Scientist: The binder covers a patch of the bacterial SsrA-binding protein made of strands, loops and short stretches of helix, where leucines and valines lie among charged side chains. We start from these sequences.

Target: MARDSEEIRVVASNRRARHDYLILEEFEAGLVLVGSEVKSLRGGKASIQEAYALVRGEEALLIGAHIPEYPWAHQHNHEPTRSRRLLLHAKQIAKIGKAVREKGVTLVPLALYFKGHLVKCSLALVKGKKTHDKRQAEREREDRREMRRAATRRTT

Starting minibinder: SVEALWNILDKLIAAIQDAPDGGEGEGARQGQRIFDEIYRPLRDIDDDTSEREKRRVYRMMRRKGIRIARAIGVDVDEVLAIFEEEAQ

Predicted complex (target, then binder):
């Protein structure tokens, strides 16, 4: 019953994140929104490509996510790029804060999505990639593939 | 369980956002303020927290959930159903 009603509908994704960053750890967070924002998201237009998240004190905030104004909300409309609170466990907030301070990593959103009626944000601790590192890693994977193929000729 | 308490939290915020007035106006703002009173102590609960403390938090969430229902103008029994579903 409840298990079958949890469908996922992605509203925004950060496709460049996988290309540009090494993802170290992912988290699912709730998101504190107002009604006009939820209605706008049901229309399926939001942008998180320039967004990031940070820890301030004991709270996590999503910065720079763009949720367009909802046309019929007039006086009750929201500021499209306002900062928004992320709902996370205190241990997650502490882990993120420590990682950002000590490892020079960044917290970025990977996706905004509906999980049933709930708005969720997938977050990741990320570290920058260099073009040379990606090319070297690709070459190392190909070399290992060739060596593995040669090694298995006796056991396969 | 900690997961059950968070499922309740998720359903409470969804109820506020989906309230009949569209999550707008004074009722929704009051509902959000009461929600914050729930969220702050809940996020500190983990698997190491005693069962007595988890039950105390559950009861607090239920009392404040009733206040949320009244603030946003929904049937209290709909909100209480959230708690009964997760109490198993």
């Amino acid at each position: 019953m409840a298990r079958d009603s949890e469908e996922i509908r992605v509203v925004a994704s950060n496709r460049r994140a996988r290309h540009d960053y090494l993802i170290l750890e992912e988290f699912e967070a709730g998101l504190v929104l107002v009604g006009s924002e939820v209605k706008s998201l049901r229309g399926g237009k939001a942008s998180i490509q320039e967004a990031y998240a940070l820890v301030r004190g004991e709270e996590a905030l999503l910065i720079g996510a763009h949720i367009p104004e909802y046309p019929w909300a007039h006086q009750h409309n929201h500021e499209p790029t306002r900062s928004r609170r992320l709902l996370l466990h205190a241990k997650q907030i502490a882990k993120i804060g420590k990682a950002v301070r000590e490892k020079g990593v960044t917290l970025v959103p990977l996706a905004l999505y509906f999980k049933g009626h709930l708005v969720k944000c997938s977050l990741a601790l990320v570290k920058g990639k260099k073009t040379h590192d990606k090319r070297q890693a690709e070459r190392e994977r190909e070399d290992r593939r060739e060596m593995r193929r040669a090694a298995t000729r006796r056991t396969t | 369980s900690v997961e059950a308490l968070w499922n309740i939290l998720d359903k409470l915020i969804a109820a506020i956002q989906d309230a009949p007035d569209g999550g707008e106006g004074e009722g929704a703002r009051q509902g959000q303020r009461i929600f914050d009173e729930i969220y702050r102590p809940l996020r500190d609960i983990d698997d190491d927290t005693s069962e007595r403390e988890k039950r105390r938090v559950y009861r607090m969430m239920r009392r404040k959930g009733i206040r949320i229902a009244r603030a946003i103008g929904v049937d209290v029994d709909e909100v209480l159903a959230i708690f009964e579903e997760e109490a198993q």

How do they meet?

Colleague: All structures and outcomes here are computer predictions, and none is a measurement. The binder's first two helices and the loops after them form the interface. Its W6, F35 and Y39 gather around target L87, while its D10, D18, D36, R43 and D46 pair with opposite charges on the target. Each round is compared with the parent, the best design so far.

Scientist: What does the binder substitution E24H do?

Colleague: Predicted binding is essentially unchanged, so the parent stays. In the loop between the helices, glutamate touches and hydrogen-bonds to target H76. Histidine bonds to target S36 and the H76 backbone and also reaches V34, N77 and H78, but the wider contact brings no evident gain.

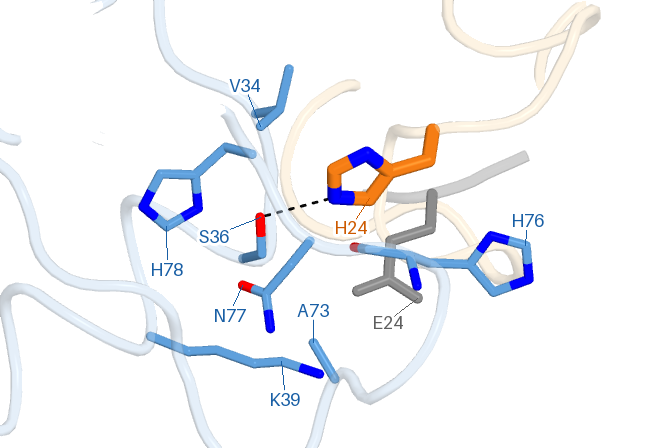
Binder E24H near target S36, H76 and H78, with the old side chain gray, the new one orange and target residues blue. These views use one predicted model apiece and draw its polar contacts as dashes; only those that persist from model to model count as bonds in the text.

Scientist: And A14Q with D46I?

Colleague: The pair is predicted to impair binding and is dropped. In the first helix, glutamine rests against target L118, which alanine only grazes. In the loop after the second helix, isoleucine gives up the aspartate's salt bridge to target K91. That loss is a plausible cause, though this round cannot separate the substitutions.

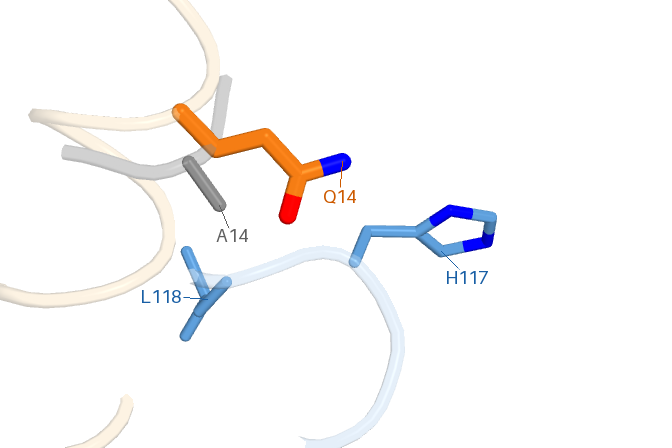
Binder A14Q beside target H117 and L118.

Scientist: What about D44Y?

Colleague: Predicted affinity rises, and this design becomes the parent. The aspartate, in the second helix, hardly reaches target A90. Tyrosine lies against A90 and hydrogen-bonds to target E58. A neutral hydrogen-bond donor probably suits that acidic neighbor better than another negative charge does.

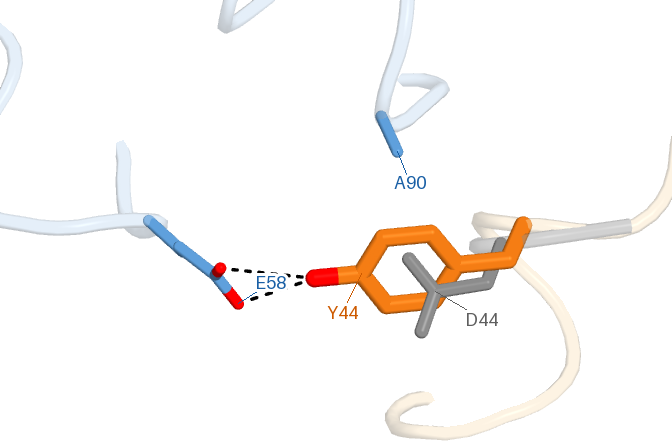
Binder D44Y with target E58 and A90.

Scientist: How do E24V and Y39F fare together?

Colleague: This design is less likely to bind, by the model, so we keep the parent. Valine still touches target V34 and H76 but loses the hydrogen bonds that the parent's glutamate makes to target S36. Phenylalanine still covers target L87, but lacks the hydroxyl that bonds to the L88 backbone. Either loss could matter.

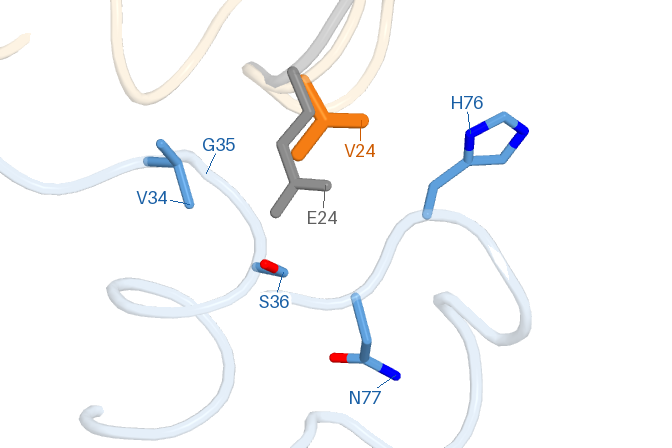
Binder E24V near target V34, S36 and H76.

Scientist: What happens with Q17A and R43H?

Colleague: Predicted affinity holds about level, and the parent stands. Alanine in the first helix loses glutamine's bond to the target L33 backbone and most of its contact with L33 and V38, although binder Q32 now bonds to that backbone. Histidine in the second helix loses arginine's salt bridge to target E58, yet keeps the hydrogen bonds to the E58 and A90 backbones and stays against H89. The salt bridge seems dispensable in this setting.

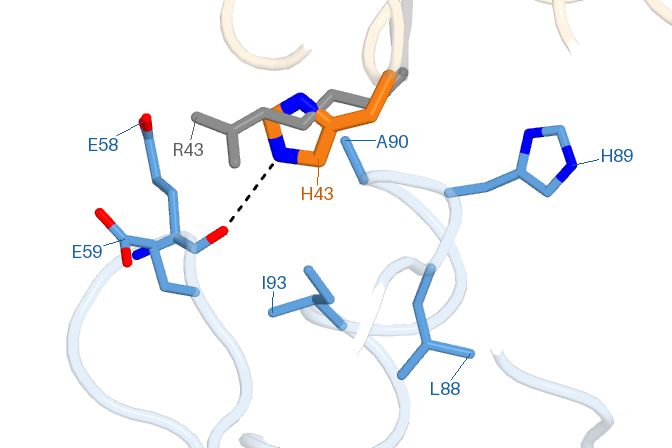
Binder R43H among target E58, H89 and A90.

Scientist: And W6R with D18E?

Colleague: Predicted binding is far weaker, and both are discarded. The model cannot place this binder reliably, so there are no new contacts to read. In the parent's first helix, W6 lies across target L87, L88 and H89, and D18 pairs with target R42. I suspect the charged arginine on a leucine-rich surface, since D18E preserves its charge, but neither substitution is isolated.

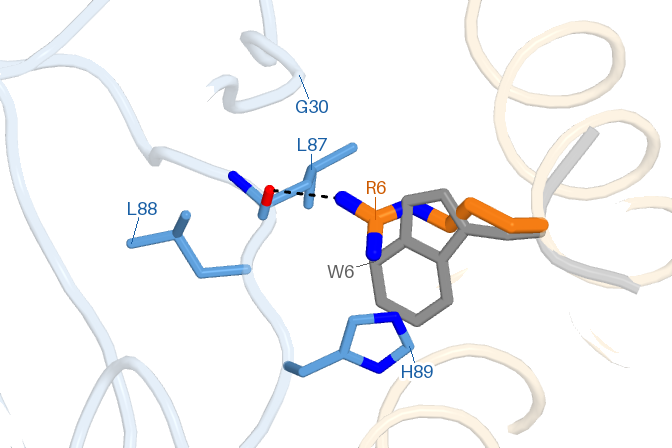
Binder W6R beside target L87, L88 and H89.

Scientist: What comes of R43L with Y44A?

Colleague: Predicted affinity falls sharply, so neither carries forward. Leucine only brushes the target around E58 and A90, losing arginine's salt bridge and hydrogen bonds. Alanine loses the tyrosine's hold on those same target residues. The links from binder Y39 to target L88 and from binder D46 to target K91 also vanish, suggesting that this whole end of the interface loosens.

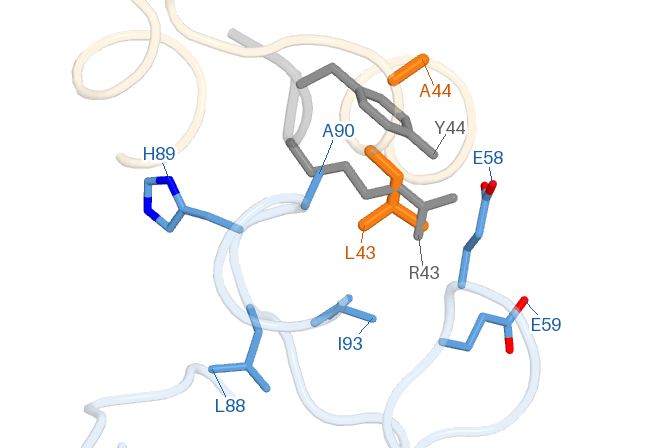
Binder R43L and Y44A near target E58, H89 and A90.

Scientist: What does I13V do?

Colleague: It is predicted to impair binding and is set aside. Neither side chain at this first-helix position keeps a lasting contact with the target, so the contacts don't explain the result. Valine's smaller size or lower helix propensity might affect the binder's own fold.

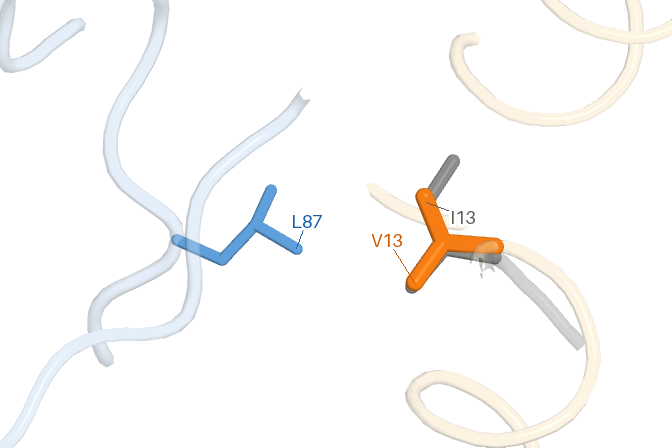
Binder I13V with target L87.

Scientist: And D46I alone?

Colleague: Predicted binding is weaker, and the parent is retained. Aspartate touches target K91 and forms a salt bridge with it, whereas isoleucine stays clear of the target. This supports the idea that the lysine favors an acidic partner, and it could account for the earlier result with A14Q.

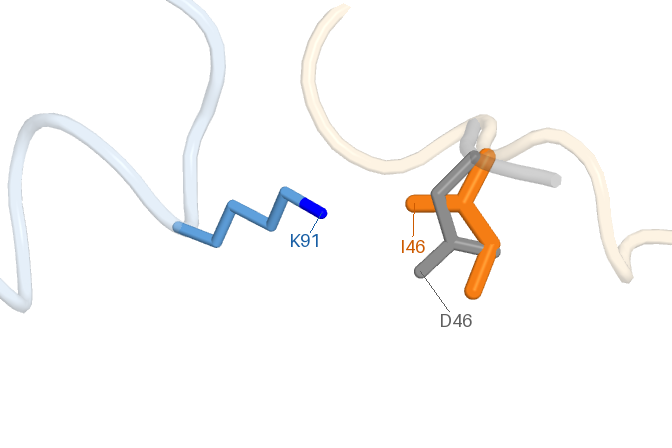
Binder D46I beside target K91.

Scientist: How about K11I with R43L?

Colleague: By the model, this design is much less likely to bind, and it is dropped. No dependable arrangement of the complex emerges. In the parent, K11 in the first helix only skims target L118, while R43 engages target E58, H89 and A90. Both designs containing R43L fare very poorly, which casts suspicion on the leucine, though it never appears alone.

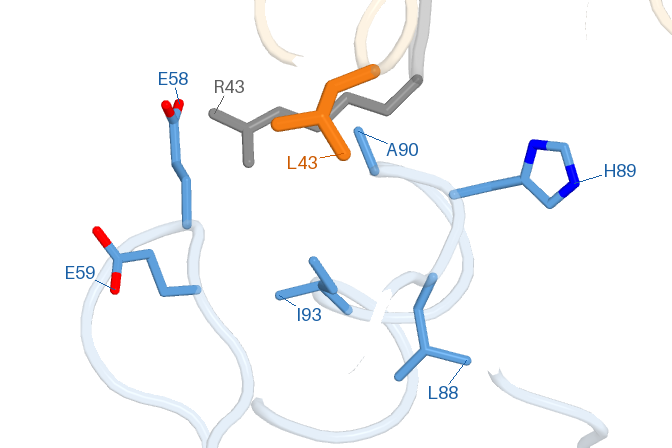
Binder R43L near target E58, H89 and A90.

Scientist: What is the effect of D10A?

Colleague: It is predicted to impair binding severely, so the parent stays. Alanine preserves this first-helix position's contact with target L118 but removes the salt bridge to target K120. With no other substitution present, the likely cause is leaving that lysine without a partner.

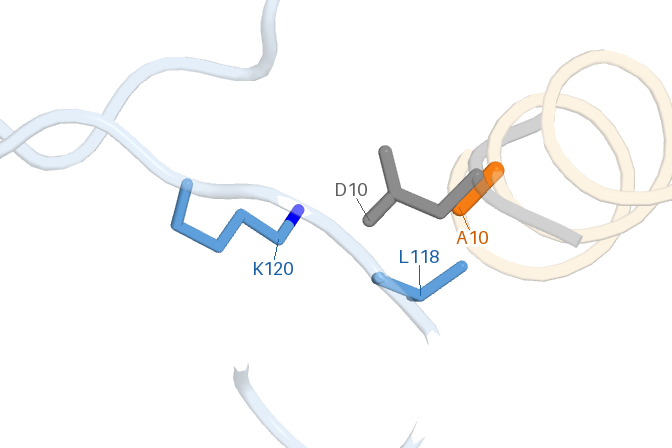
Binder D10A with target L118 and K120.

Scientist: And D10S?

Colleague: Predicted affinity falls, though less than with alanine, and aspartate remains. Serine touches target L118 and hydrogen-bonds to K120, so a neutral bond appears to replace only part of the salt bridge. Elsewhere, the backbone bond between binder G23 and target G35 is also lost.

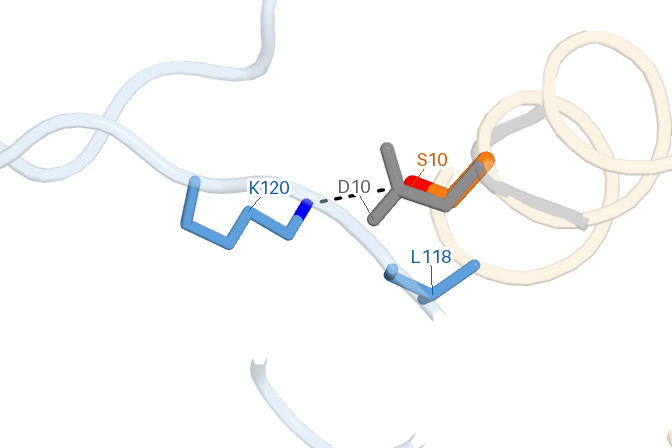
Binder D10S with target L118 and K120.

Scientist: What do E24D and D36L do together?

Colleague: They are predicted to improve binding, and both join Y44 in the new parent. The shorter aspartate gives up target V34 but nestles against G35 and S36, bonding to both backbones and the S36 side chain while still touching H76. That suits the start of a target helix, where free backbone NH groups welcome a carboxylate. In the second helix, leucine trades a salt bridge with target R85 for nonpolar contact with it. Binder G22 and Q32 also gain bonds to target K39 and L33, respectively. The credit belongs to the pair.

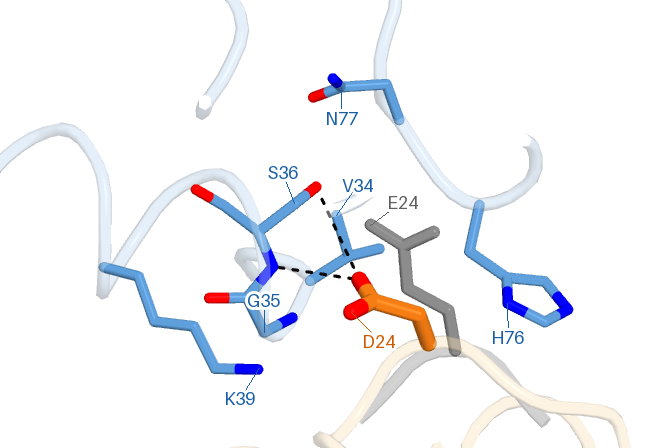
Binder E24D near target G35, S36 and H76.

Scientist: What about E26P?

Colleague: Predicted binding barely moves, and the parent is unchanged. Neither residue settles against the target. The position lies at the start of the second helix, where proline is often tolerated.

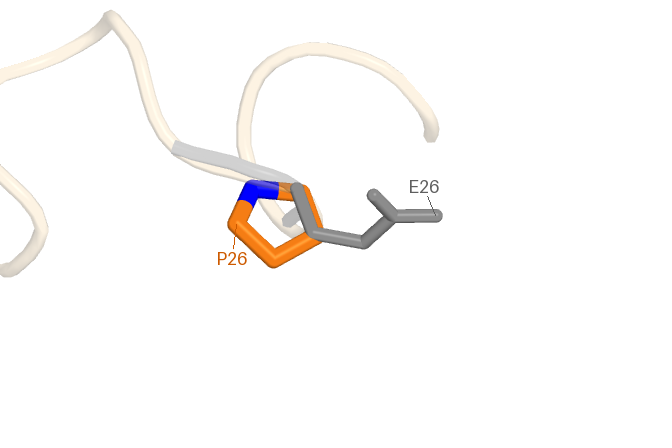
Binder E26P, with no target residue close enough to be drawn.

Scientist: And D10Y with A28S?

Colleague: The design is about as likely to bind as the parent, by the model, and doesn't replace it. Tyrosine loses the salt bridge but lies against target G30, L118 and K120 and hydrogen-bonds to the G30 backbone. Position 28, in the second helix, stays off the target either way. The ring and its hydroxyl may make up for the missing charge in a way alanine and serine cannot.

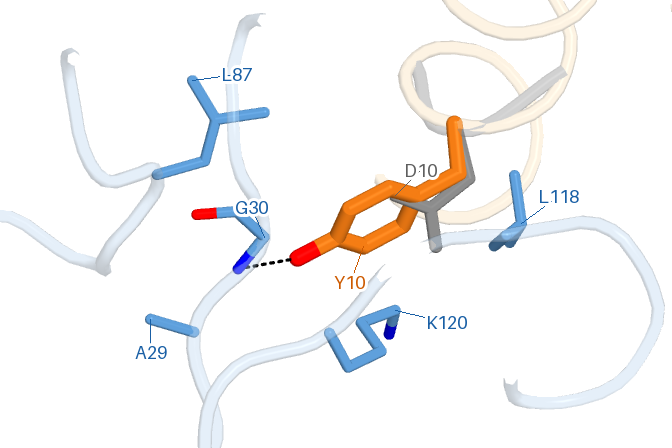
Binder D10Y among target G30, L118 and K120.

Scientist: How do A14S and D18S turn out?

Colleague: Predicted affinity is much the same, so we stay with the parent. Serine at 14 only grazes target H117 and L118, little more than alanine does. Serine at 18 loses the salt bridge to target R42 with no evident cost, so that pairing seems to contribute little.

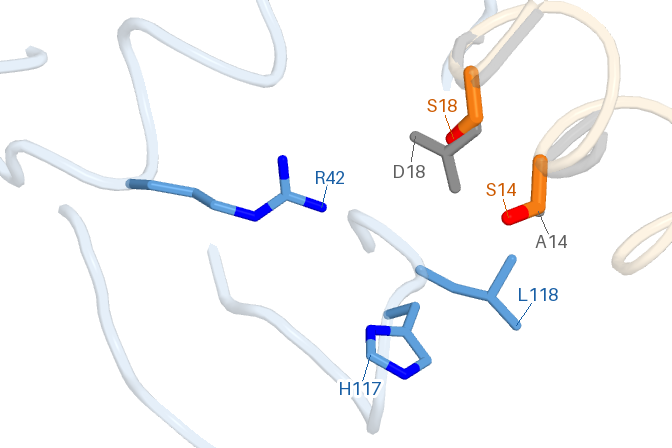
Binder A14S and D18S near target R42, H117 and L118.

Scientist: What about D10W with L36W?

Colleague: Predicted binding is weaker, and neither is kept. Tryptophan at 10 spreads over target G30, L87, L118 and K120, with neither aspartate's salt bridge nor tyrosine's hydrogen bond. Tryptophan at 36 reaches target E59 as well as R85. Meanwhile, binder Y39 loses its bond to the target L86 backbone, and binder Q32 and R43 lose some contact with the target. The bulk may displace neighbors, but either substitution could be responsible.

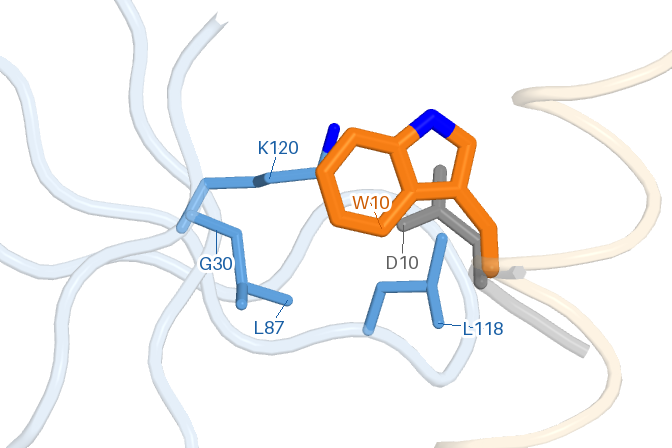
Binder D10W among target G30, L87, L118 and K120.

Scientist: Which design is best overall?

Colleague: The one carrying D44Y, E24D and D36L. Its predicted binding is far stronger than the starting design's, and the model is confident in its interface.

Final minibinder: SVEALWNILDKLIAAIQDAPDGGDGEGARQGQRIFLEIYRPLRYIDDDTSEREKRRVYRMMRRKGIRIARAIGVDVDEVLAIFEEEAQ

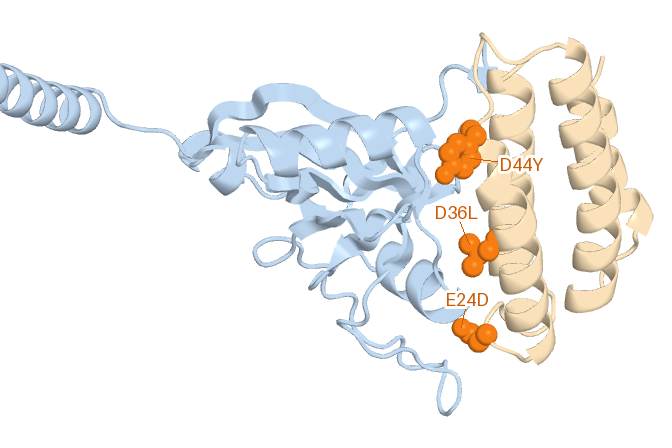
The whole final complex, with the target pale blue, the binder pale orange and the side chains that differ from the start as orange spheres.

Scientist: So what does this target want from a binder?

Colleague: The predictions favor an aromatic center with well-placed polar groups around it. Binder W6, F35 and Y39 cover target L87, with the Y39 hydroxyl bonding to nearby backbone, though none is varied alone. Binder position 10 does well with aspartate facing target K120, or with a tyrosine that finds its own hydrogen bond, and position 46 favors aspartate facing target K91. Near target E58 and A90, the model favors tyrosine at binder position 44 and a hydrogen-bond donor, arginine or histidine, at 43. Binder D24 against target G35 and S36 is favored together with L36 against target R85.

The predictions argue against alanine or serine at binder position 10, isoleucine at 46 and shortening I13 to valine. From paired substitutions, they also caution against leucine at 43, arginine at 6, removing the polar groups at 24 and 39 together, and tryptophan at both 10 and 36. Binder positions 18, 26 and 28 appear more forgiving.